# Side-chain swaps in a minibinder for PurS

The starting design is a 64-residue minibinder with an N-terminal loop and two helices, and the model finds no reliable way to seat it on its target. That target is PurS, a subunit of bacterial phosphoribosylformylglycinamidine synthase.

Target sequence: MNKKAIVYIRLKDGVLDPQGITIERAILNMGYDAISSVRSGKFFELEVSGKDGKTEKQINEICRKLLANPIIEKFEVEYIK

Starting binder sequence: SNILKMSLEEKLQYKRDQFLEEQAGYEALAAEGDEEIRKIAEAFLQNLKEHFARVKEWLREQAQ

Here is the predicted structure of the unmutated complex.
Amino acid sequence: MNKKAIVYIRLKDGVLDPQGITIERAILNMGYDAISSVRSGKFFELEVSGKDGKTEKQINEICRKLLANPIIEKFEVEYIK
Amino acid sequence: SNILKMSLEEKLQYKRDQFLEEQAGYEALAAEGDEEIRKIAEAFLQNLKEHFARVKEWLREQAQ
């Protein structure tokens, strides 16, 4: 039975967010001033076979080495089902 | 499209595309920001270039 993992990739605290700044300016230019800031991110949905803690270590390594850029990003993994 | 099943060349292209997008964003901030923002963006750019070089080496090693 397959499980899912969702990897949320967010910028680390204090890192400038070029995409967020661009979107923030665009929202203000459209006339919406209720939004004070925008922080962008991404996520990946992974299909995971139902293996144990070895699978968790492999996923964390993939997050650190491939999915996230550790210079500017942090990640969180959520396992579903 | 499953990232876990990507070939070495596909992984390298994914990281290259990621790096180019990040580079373009920080270059734009450096060009339009004040002196303080420019210095911060340039420091990130330098760190990103160095990281990109290291991750390419790591991916090639994993393929062996």

Every structure and outcome here comes from computation, and none from an experiment. Each variant is built on the current lead, the best design so far, and judged against it. All swaps are in the binder.

## H51L

All told, the H51L variant is predicted to bind more weakly than the start, which remains the current lead. The swap replaces a polar ring in helix 2 with an aliphatic side chain. Neither design docks convincingly, so contacts cannot explain the decline.

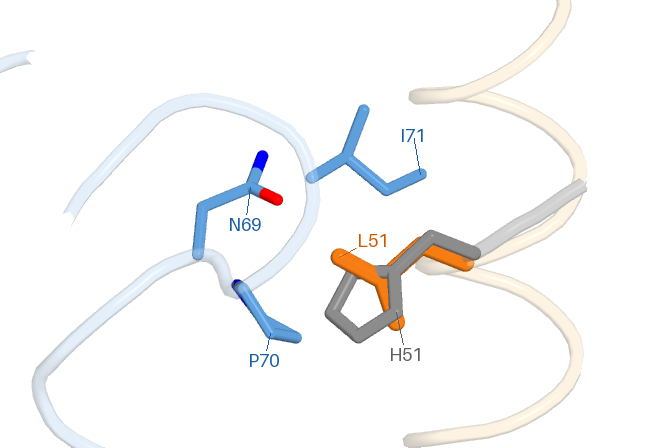
H51L near target Asn69, Pro70 and Ile71, with the old side chain gray, the new one orange and target residues blue. Dashes in these pictures mark polar contacts in a single prediction; the text follows the consensus of the predictions, so the two can differ.

## Q18E

When Q18E is introduced, predicted binding improves greatly. The binder now takes a defined pose, with Glu18 of helix 1 forming a salt bridge to target Lys42. Glutamine and glutamate are nearly the same size, so the added negative charge is the likely anchor. This variant becomes the current lead.

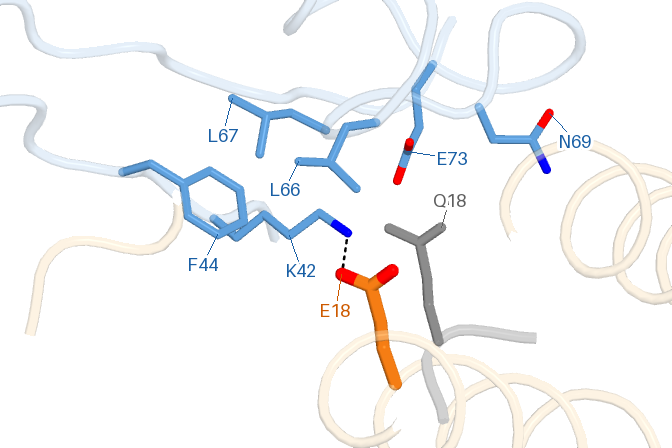
Q18E with target Lys42, Phe44, Leu66 and Glu73.

## I3V/E18H

Summed up briefly, I3V/E18H is far worse in the prediction. In the lead, binder Ile3 rests against target Leu66 and Leu67, while Glu18 pairs with target Lys42. Valine shortens the loop side chain, histidine removes the negative charge, and the pose becomes uncertain. Losing the salt bridge is a plausible cause, though Val3 may contribute.

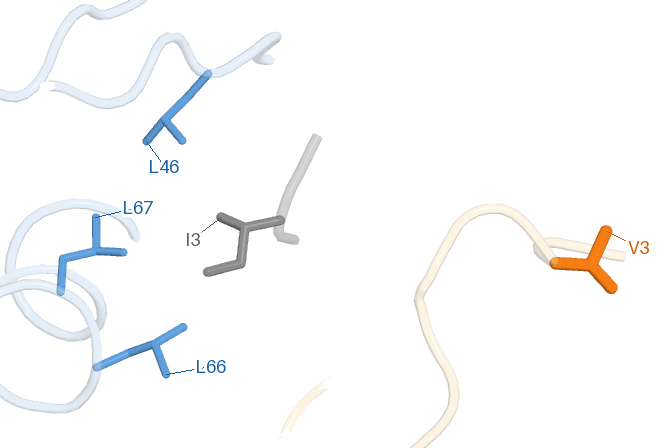
I3V laid onto the earlier pose, beside target Leu46, Leu66 and Leu67.

## Y14R/I37N

For Y14R/I37N, computed binding is lower. Binder Tyr14 in helix 1 lies against target Phe44, and Ile37 in helix 2 grazes target Leu16. Neither replacement keeps a stable contact. Binder Asn2 gains a hydrogen bond to the backbone of target Glu47, apparently too little to repay the lost nonpolar contact.

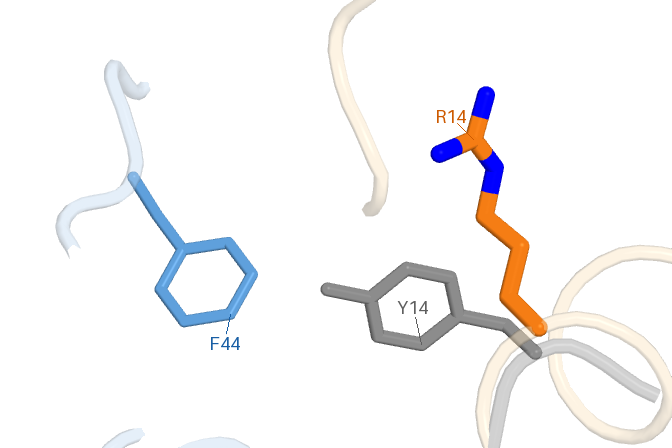
Y14R beside target Phe44.

## F19Y/W58F

When it comes to F19Y/W58F, modelled binding stays about where it was, and the lead is unchanged. Binder position 19 has no lasting target contact with either ring. In helix 2, Trp58 leans on target Glu61 and Lys65, whereas Phe58 meets Ile62, Lys65 and Leu66. The smaller aromatic seems to trade one set of contacts for a comparable one.

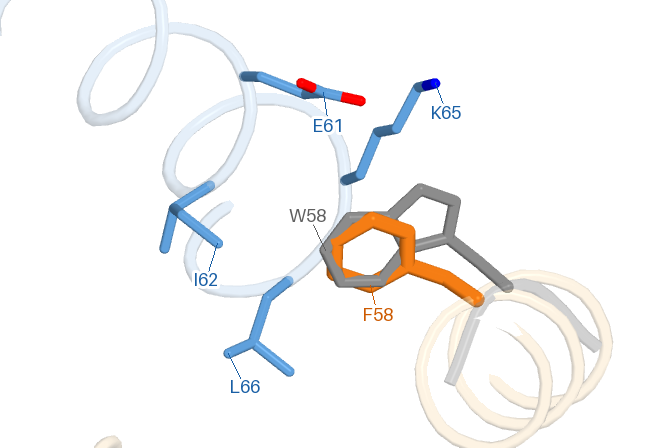
W58F with target Glu61, Ile62, Lys65 and Leu66.

## Y14M/L29V/H51M

With Y14M/L29V/H51M in place, the binder is predicted to fall far short of the current lead. Three separate contacts are altered: binder Tyr14 with target Phe44, Leu29 with target Leu16, Pro18 and Ile21, and His51 with target Asn69. Two rings become flexible chains and the leucine shrinks. No dependable pose remains, and the blame cannot be apportioned.

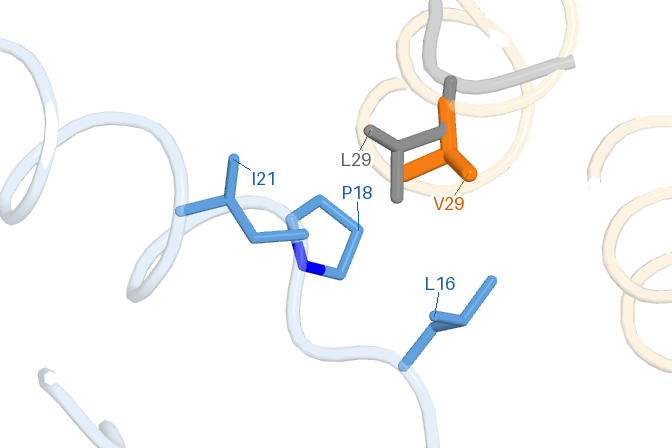
L29V laid onto the earlier pose, beside target Leu16, Pro18 and Ile21.

## K15V

Overall, the K15V variant is expected to bind much more weakly. Lys15 in helix 1 sits near the like charge of target Lys42, but it also lies along target Leu66 and hydrogen-bonds to its backbone. With valine, the binder has no settled placement. Lysine's reach and hydrogen bond probably outweigh any repulsion.

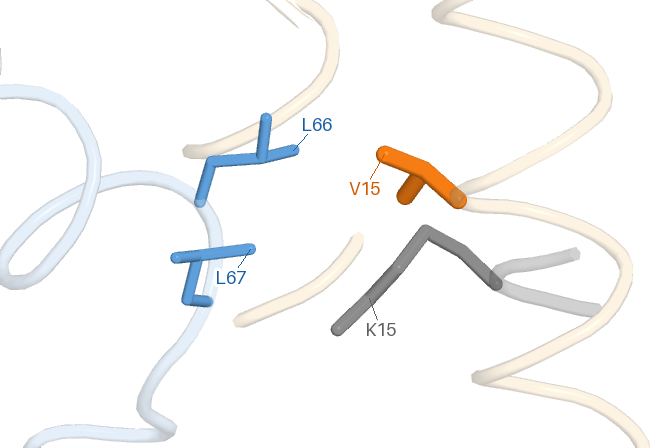
K15V beside target Leu66 and Leu67.

## Y14L/I40E/F44I

When Y14L/I40E/F44I enters the current lead, predicted binding improves. Binder Leu14 gives up the contact with target Phe44, and Glu40 touches target Leu16 as isoleucine did. Binder Ile44 keeps target Ile72 but loses the phenylalanine's contacts with Val15 and Leu16. Binder Leu4 also leaves target Leu46. These losses do not explain the gain, but all three swaps are carried forward.

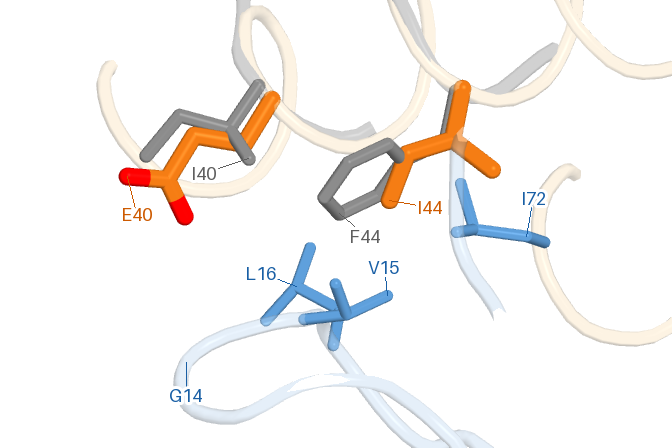
F44I and I40E with target Val15, Leu16 and Ile72.

## L14Y/N47V

In a word, the prediction for L14Y/N47V is better. Restored Tyr14 meets target Phe44 again, and Val47 in helix 2 contacts target Ile71, as asparagine did. Binder Leu4 regains target Leu46, while Ile44 slips away from target Ile72. Both the aromatic pairing and a nonpolar partner for Ile71 could help. This variant becomes the current lead.

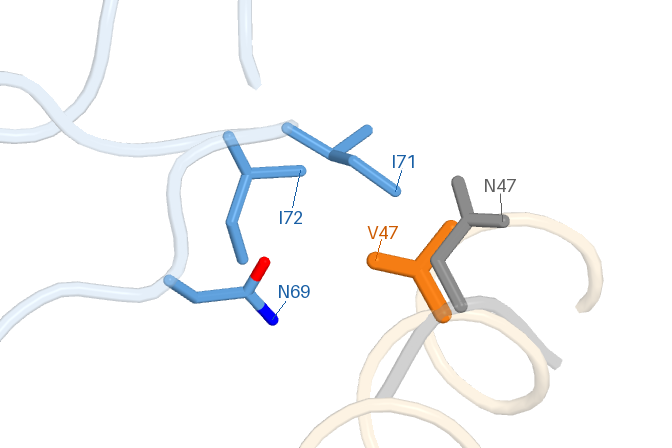
N47V with target Asn69, Ile71 and Ile72.

## E32F/E40D/I44E

For E32F/E40D/I44E, modelled binding is far lower. Phe32 abolishes the salt bridge from helix 1 to target Arg25, while Asp40 still touches target Leu16. Glu44 engages target Val15 and Leu16 more closely than isoleucine did and hydrogen-bonds to the Leu16 backbone. The lost ion pair, or the cost of holding a carboxylate against nonpolar groups, may outweigh that bond.

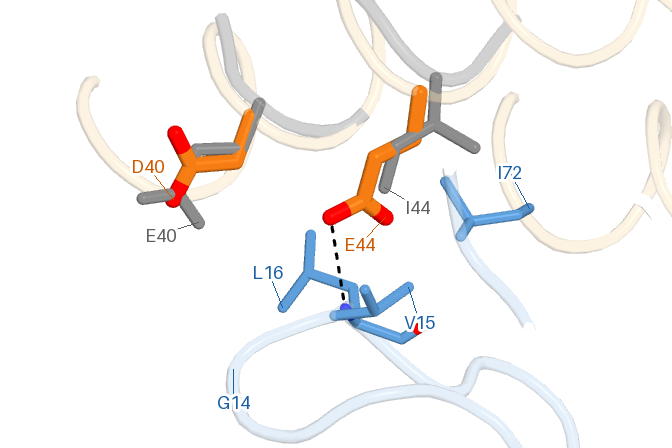
I44E and E40D with target Val15, Leu16 and Ile72.

## L4K/Y14L

As for L4K/Y14L, predicted binding gets much worse. Loop residue Leu4 nestles against target Leu46 and Ile62, whereas lysine finds no regular partner. Binder Leu14 loses target Phe44, and Ile3 loses target Leu67. Because Y14L appeared earlier in an improved variant, suspicion falls on the charge in the hydrophobic loop, although L4K is not tested alone.

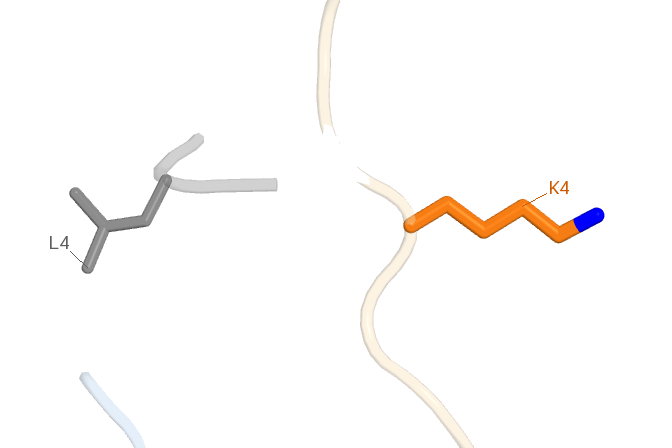
L4K, with the old binder laid onto the new pose.

## E32L/L48E

With E32L/L48E in place, the binder underperforms the current lead in the model. In helix 2, Leu48 only skims target Asn69 and Ile72, whereas Glu48 hydrogen-bonds to the first and rests on the second. Binder Ile44 also gains target Val15. However, Leu32 cannot pair with target Arg25, and binder Glu22 loses its bridge to target Lys42. The ion pairs seem worth more than the new contacts.

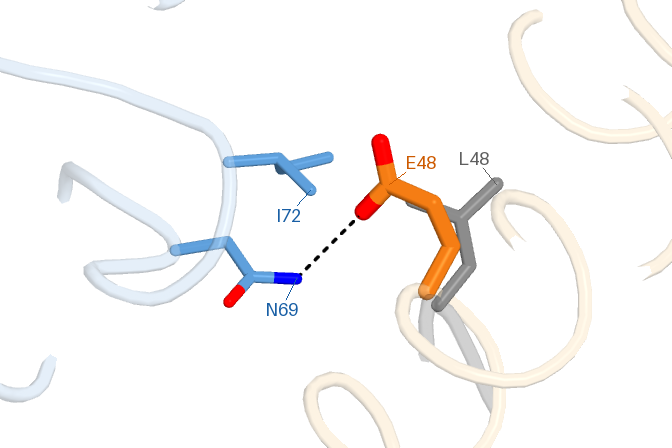
L48E beside target Asn69 and Ile72.

## E18Y/E40V/V47D

All told, the E18Y/E40V/V47D variant is predicted to bind far more weakly. Tyr18 removes the charge that pairs with target Lys42, Val40 changes the side chain facing target Leu16, and Asp47 puts a charge where valine met target Ile71. The binder no longer docks reliably. The result fits a need for Glu18 without isolating it.

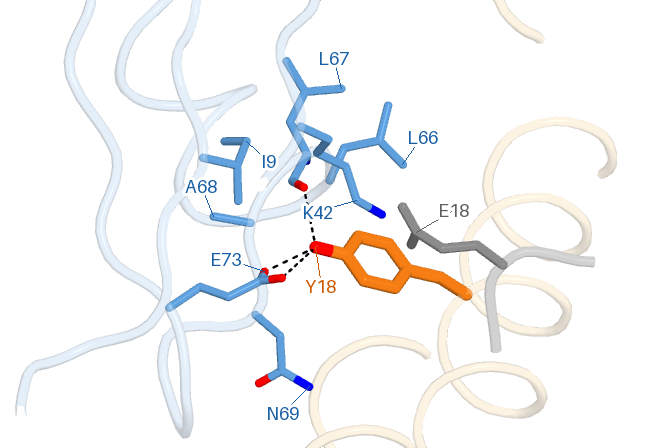
E18Y with target Lys42, Leu67, Asn69 and Glu73.

## N2S/H51V

When N2S/H51V is introduced, computed binding declines steeply. In the lead, loop residue Asn2 touches target Glu47 and hydrogen-bonds to its backbone, and His51 lies against target Asn69. Both replacements are smaller and may fail to reach, but the variant's pose is too uncertain to confirm this.

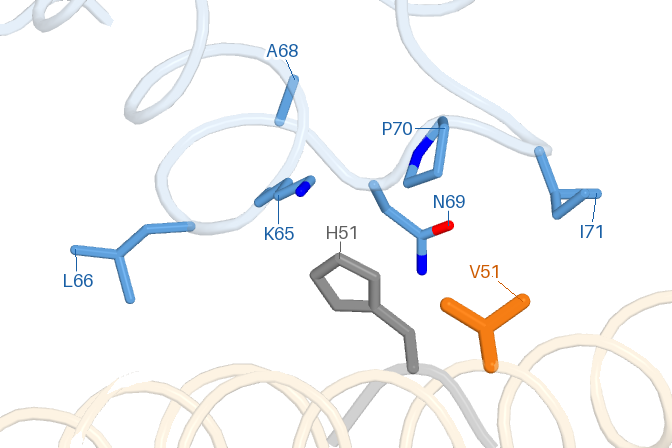
H51V with target Asn69, Pro70 and Ile71.

## E40L

The one-word verdict on E40L is worse, as modelled. Both glutamate and leucine at this helix 2 position contact target Leu16, so the contacts leave the difference unexplained. A nonpolar neighbor evidently does not guarantee that a nonpolar side chain will do better.

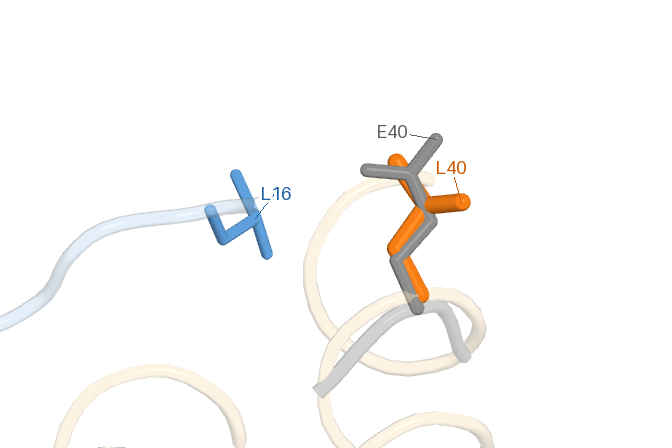
E40L beside target Leu16.

## L4F/V47N

For L4F/V47N, expected binding is lower. Binder Phe4 keeps target Ile62 but loses Leu46, and Ile3 parts from target Leu67, suggesting that the ring fits the loop's site poorly. Asn47 retains target Ile71 and adds a hydrogen bond to Asn69, while binder Ile44 gains target Ile72. These additions do not compensate, and either swap could be responsible.

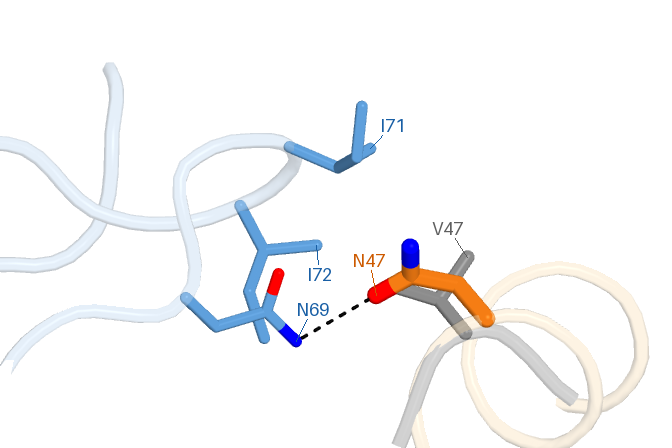
V47N with target Asn69, Ile71 and Ile72.

## L29I

When it comes to L29I, predicted binding is essentially unchanged, and the lead keeps leucine. Isoleucine at this helix 1 position holds target Leu16 and Pro18 but no longer reaches Ile21. That last contact appears dispensable when a hydrophobic side chain of equal size remains.

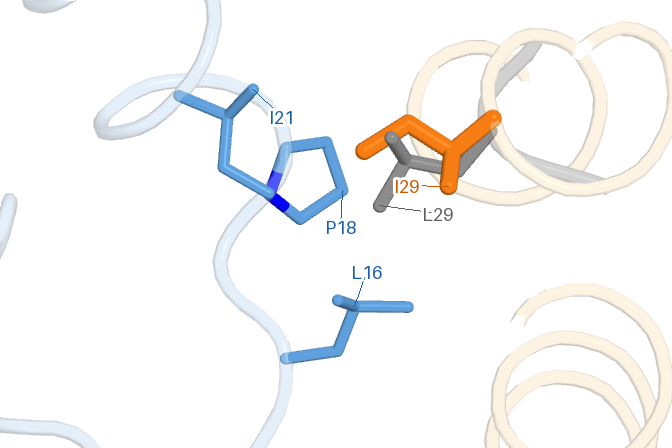
L29I with target Leu16, Pro18 and Ile21.

## N2K/E22D/L59T

With N2K/E22D/L59T in place, the binder is computed to trail the current lead by a wide margin. Lys2 loses the hydrogen bond to the backbone of target Glu47. The shorter Asp22 only brushes target Lys42, where glutamate formed a salt bridge, and Thr59 scarcely reaches target Leu66, where leucine rested. Binder Leu4 also loses target Leu46. Several losses probably add up.

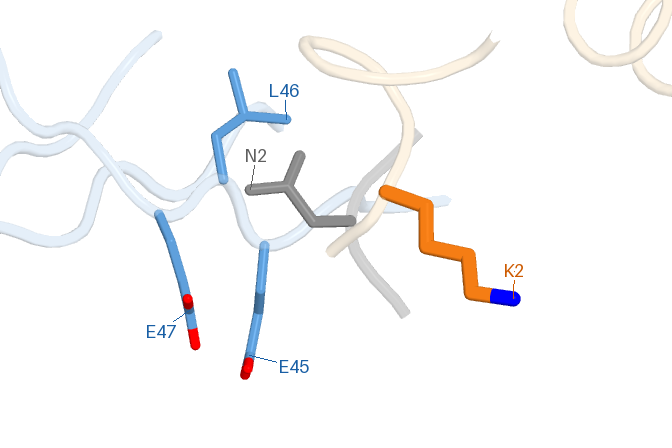
N2K with target Glu45, Leu46 and Glu47.

## Y26W/V47S

Taken together, the Y26W/V47S swaps are predicted to weaken binding greatly. Trp26 in helix 1 still covers target Leu16 and Pro18 but lacks tyrosine's hydrogen bond to the Leu16 backbone. Ser47 still touches target Ile71, with less nonpolar surface than valine. Either change could account for the drop, which comes despite binder Ile44 gaining target Ile72.

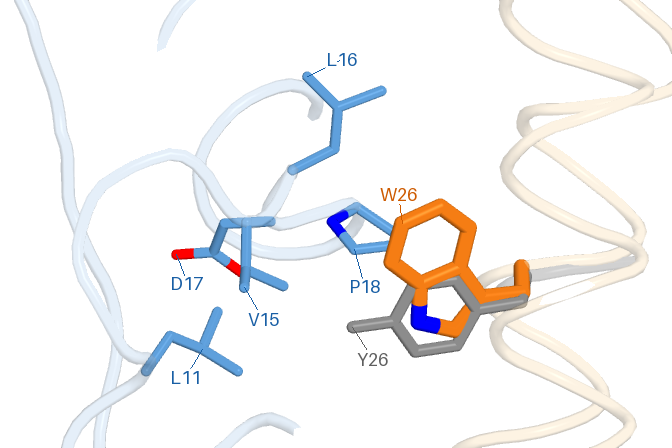
Y26W with target Val15, Leu16, Asp17 and Pro18.

## The overall best design and what PurS favors

The best design is the L14Y/N47V variant, which differs from the start by Q18E/I40E/F44I/N47V. It is predicted to bind far better than the start, with a confidently modelled interface.

Final binder sequence: SNILKMSLEEKLQYKRDEFLEEQAGYEALAAEGDEEIRKEAEAILQVLKEHFARVKEWLREQAQ

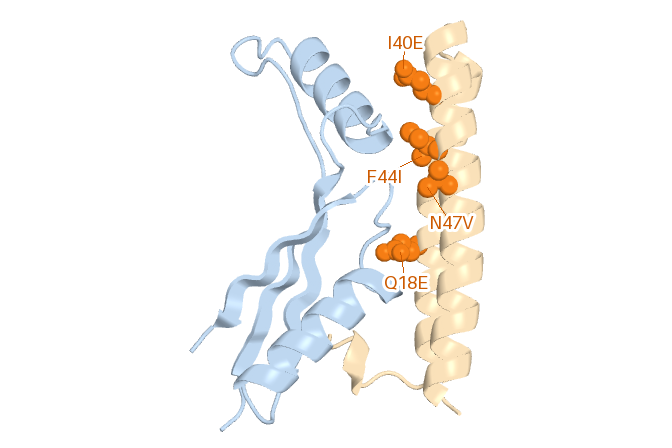
The final complex, with the target pale blue, the binder pale orange and side chains that differ from the start as orange spheres.

The predictions most clearly favor binder Glu18 opposite target Lys42, and binder Lys15 reaching the backbone of target Leu66. Single swaps support both, and also favor glutamate over leucine at position 40. Combined swaps suggest keeping Glu22 for target Lys42 and Glu32 for target Arg25, along with Asn2 and Tyr26 for hydrogen bonds to the backbones of target Glu47 and Leu16. Binder Lys5 also pairs with Glu47, though it is never varied.

Around these polar anchors, the predictions favor well-fitted nonpolar contacts. Aliphatic Ile3 and Leu4 face target Leu67, Leu46 and Ile62, aromatic Tyr14 faces target Phe44, and Val47 and Leu59 face target Ile71 and Leu66. Histidine is preferred at binder position 51, beside target Asn69. There is some latitude at position 29, which takes leucine or isoleucine, and apparently at 58, which takes tryptophan or phenylalanine.

The predictions argue against removing the acidic partners of target Lys42 and Arg25, putting charge at binder positions 4, 14 or 47, and giving up the existing hydrogen bonds to the target backbone. A new contact elsewhere seldom appears to repay such losses.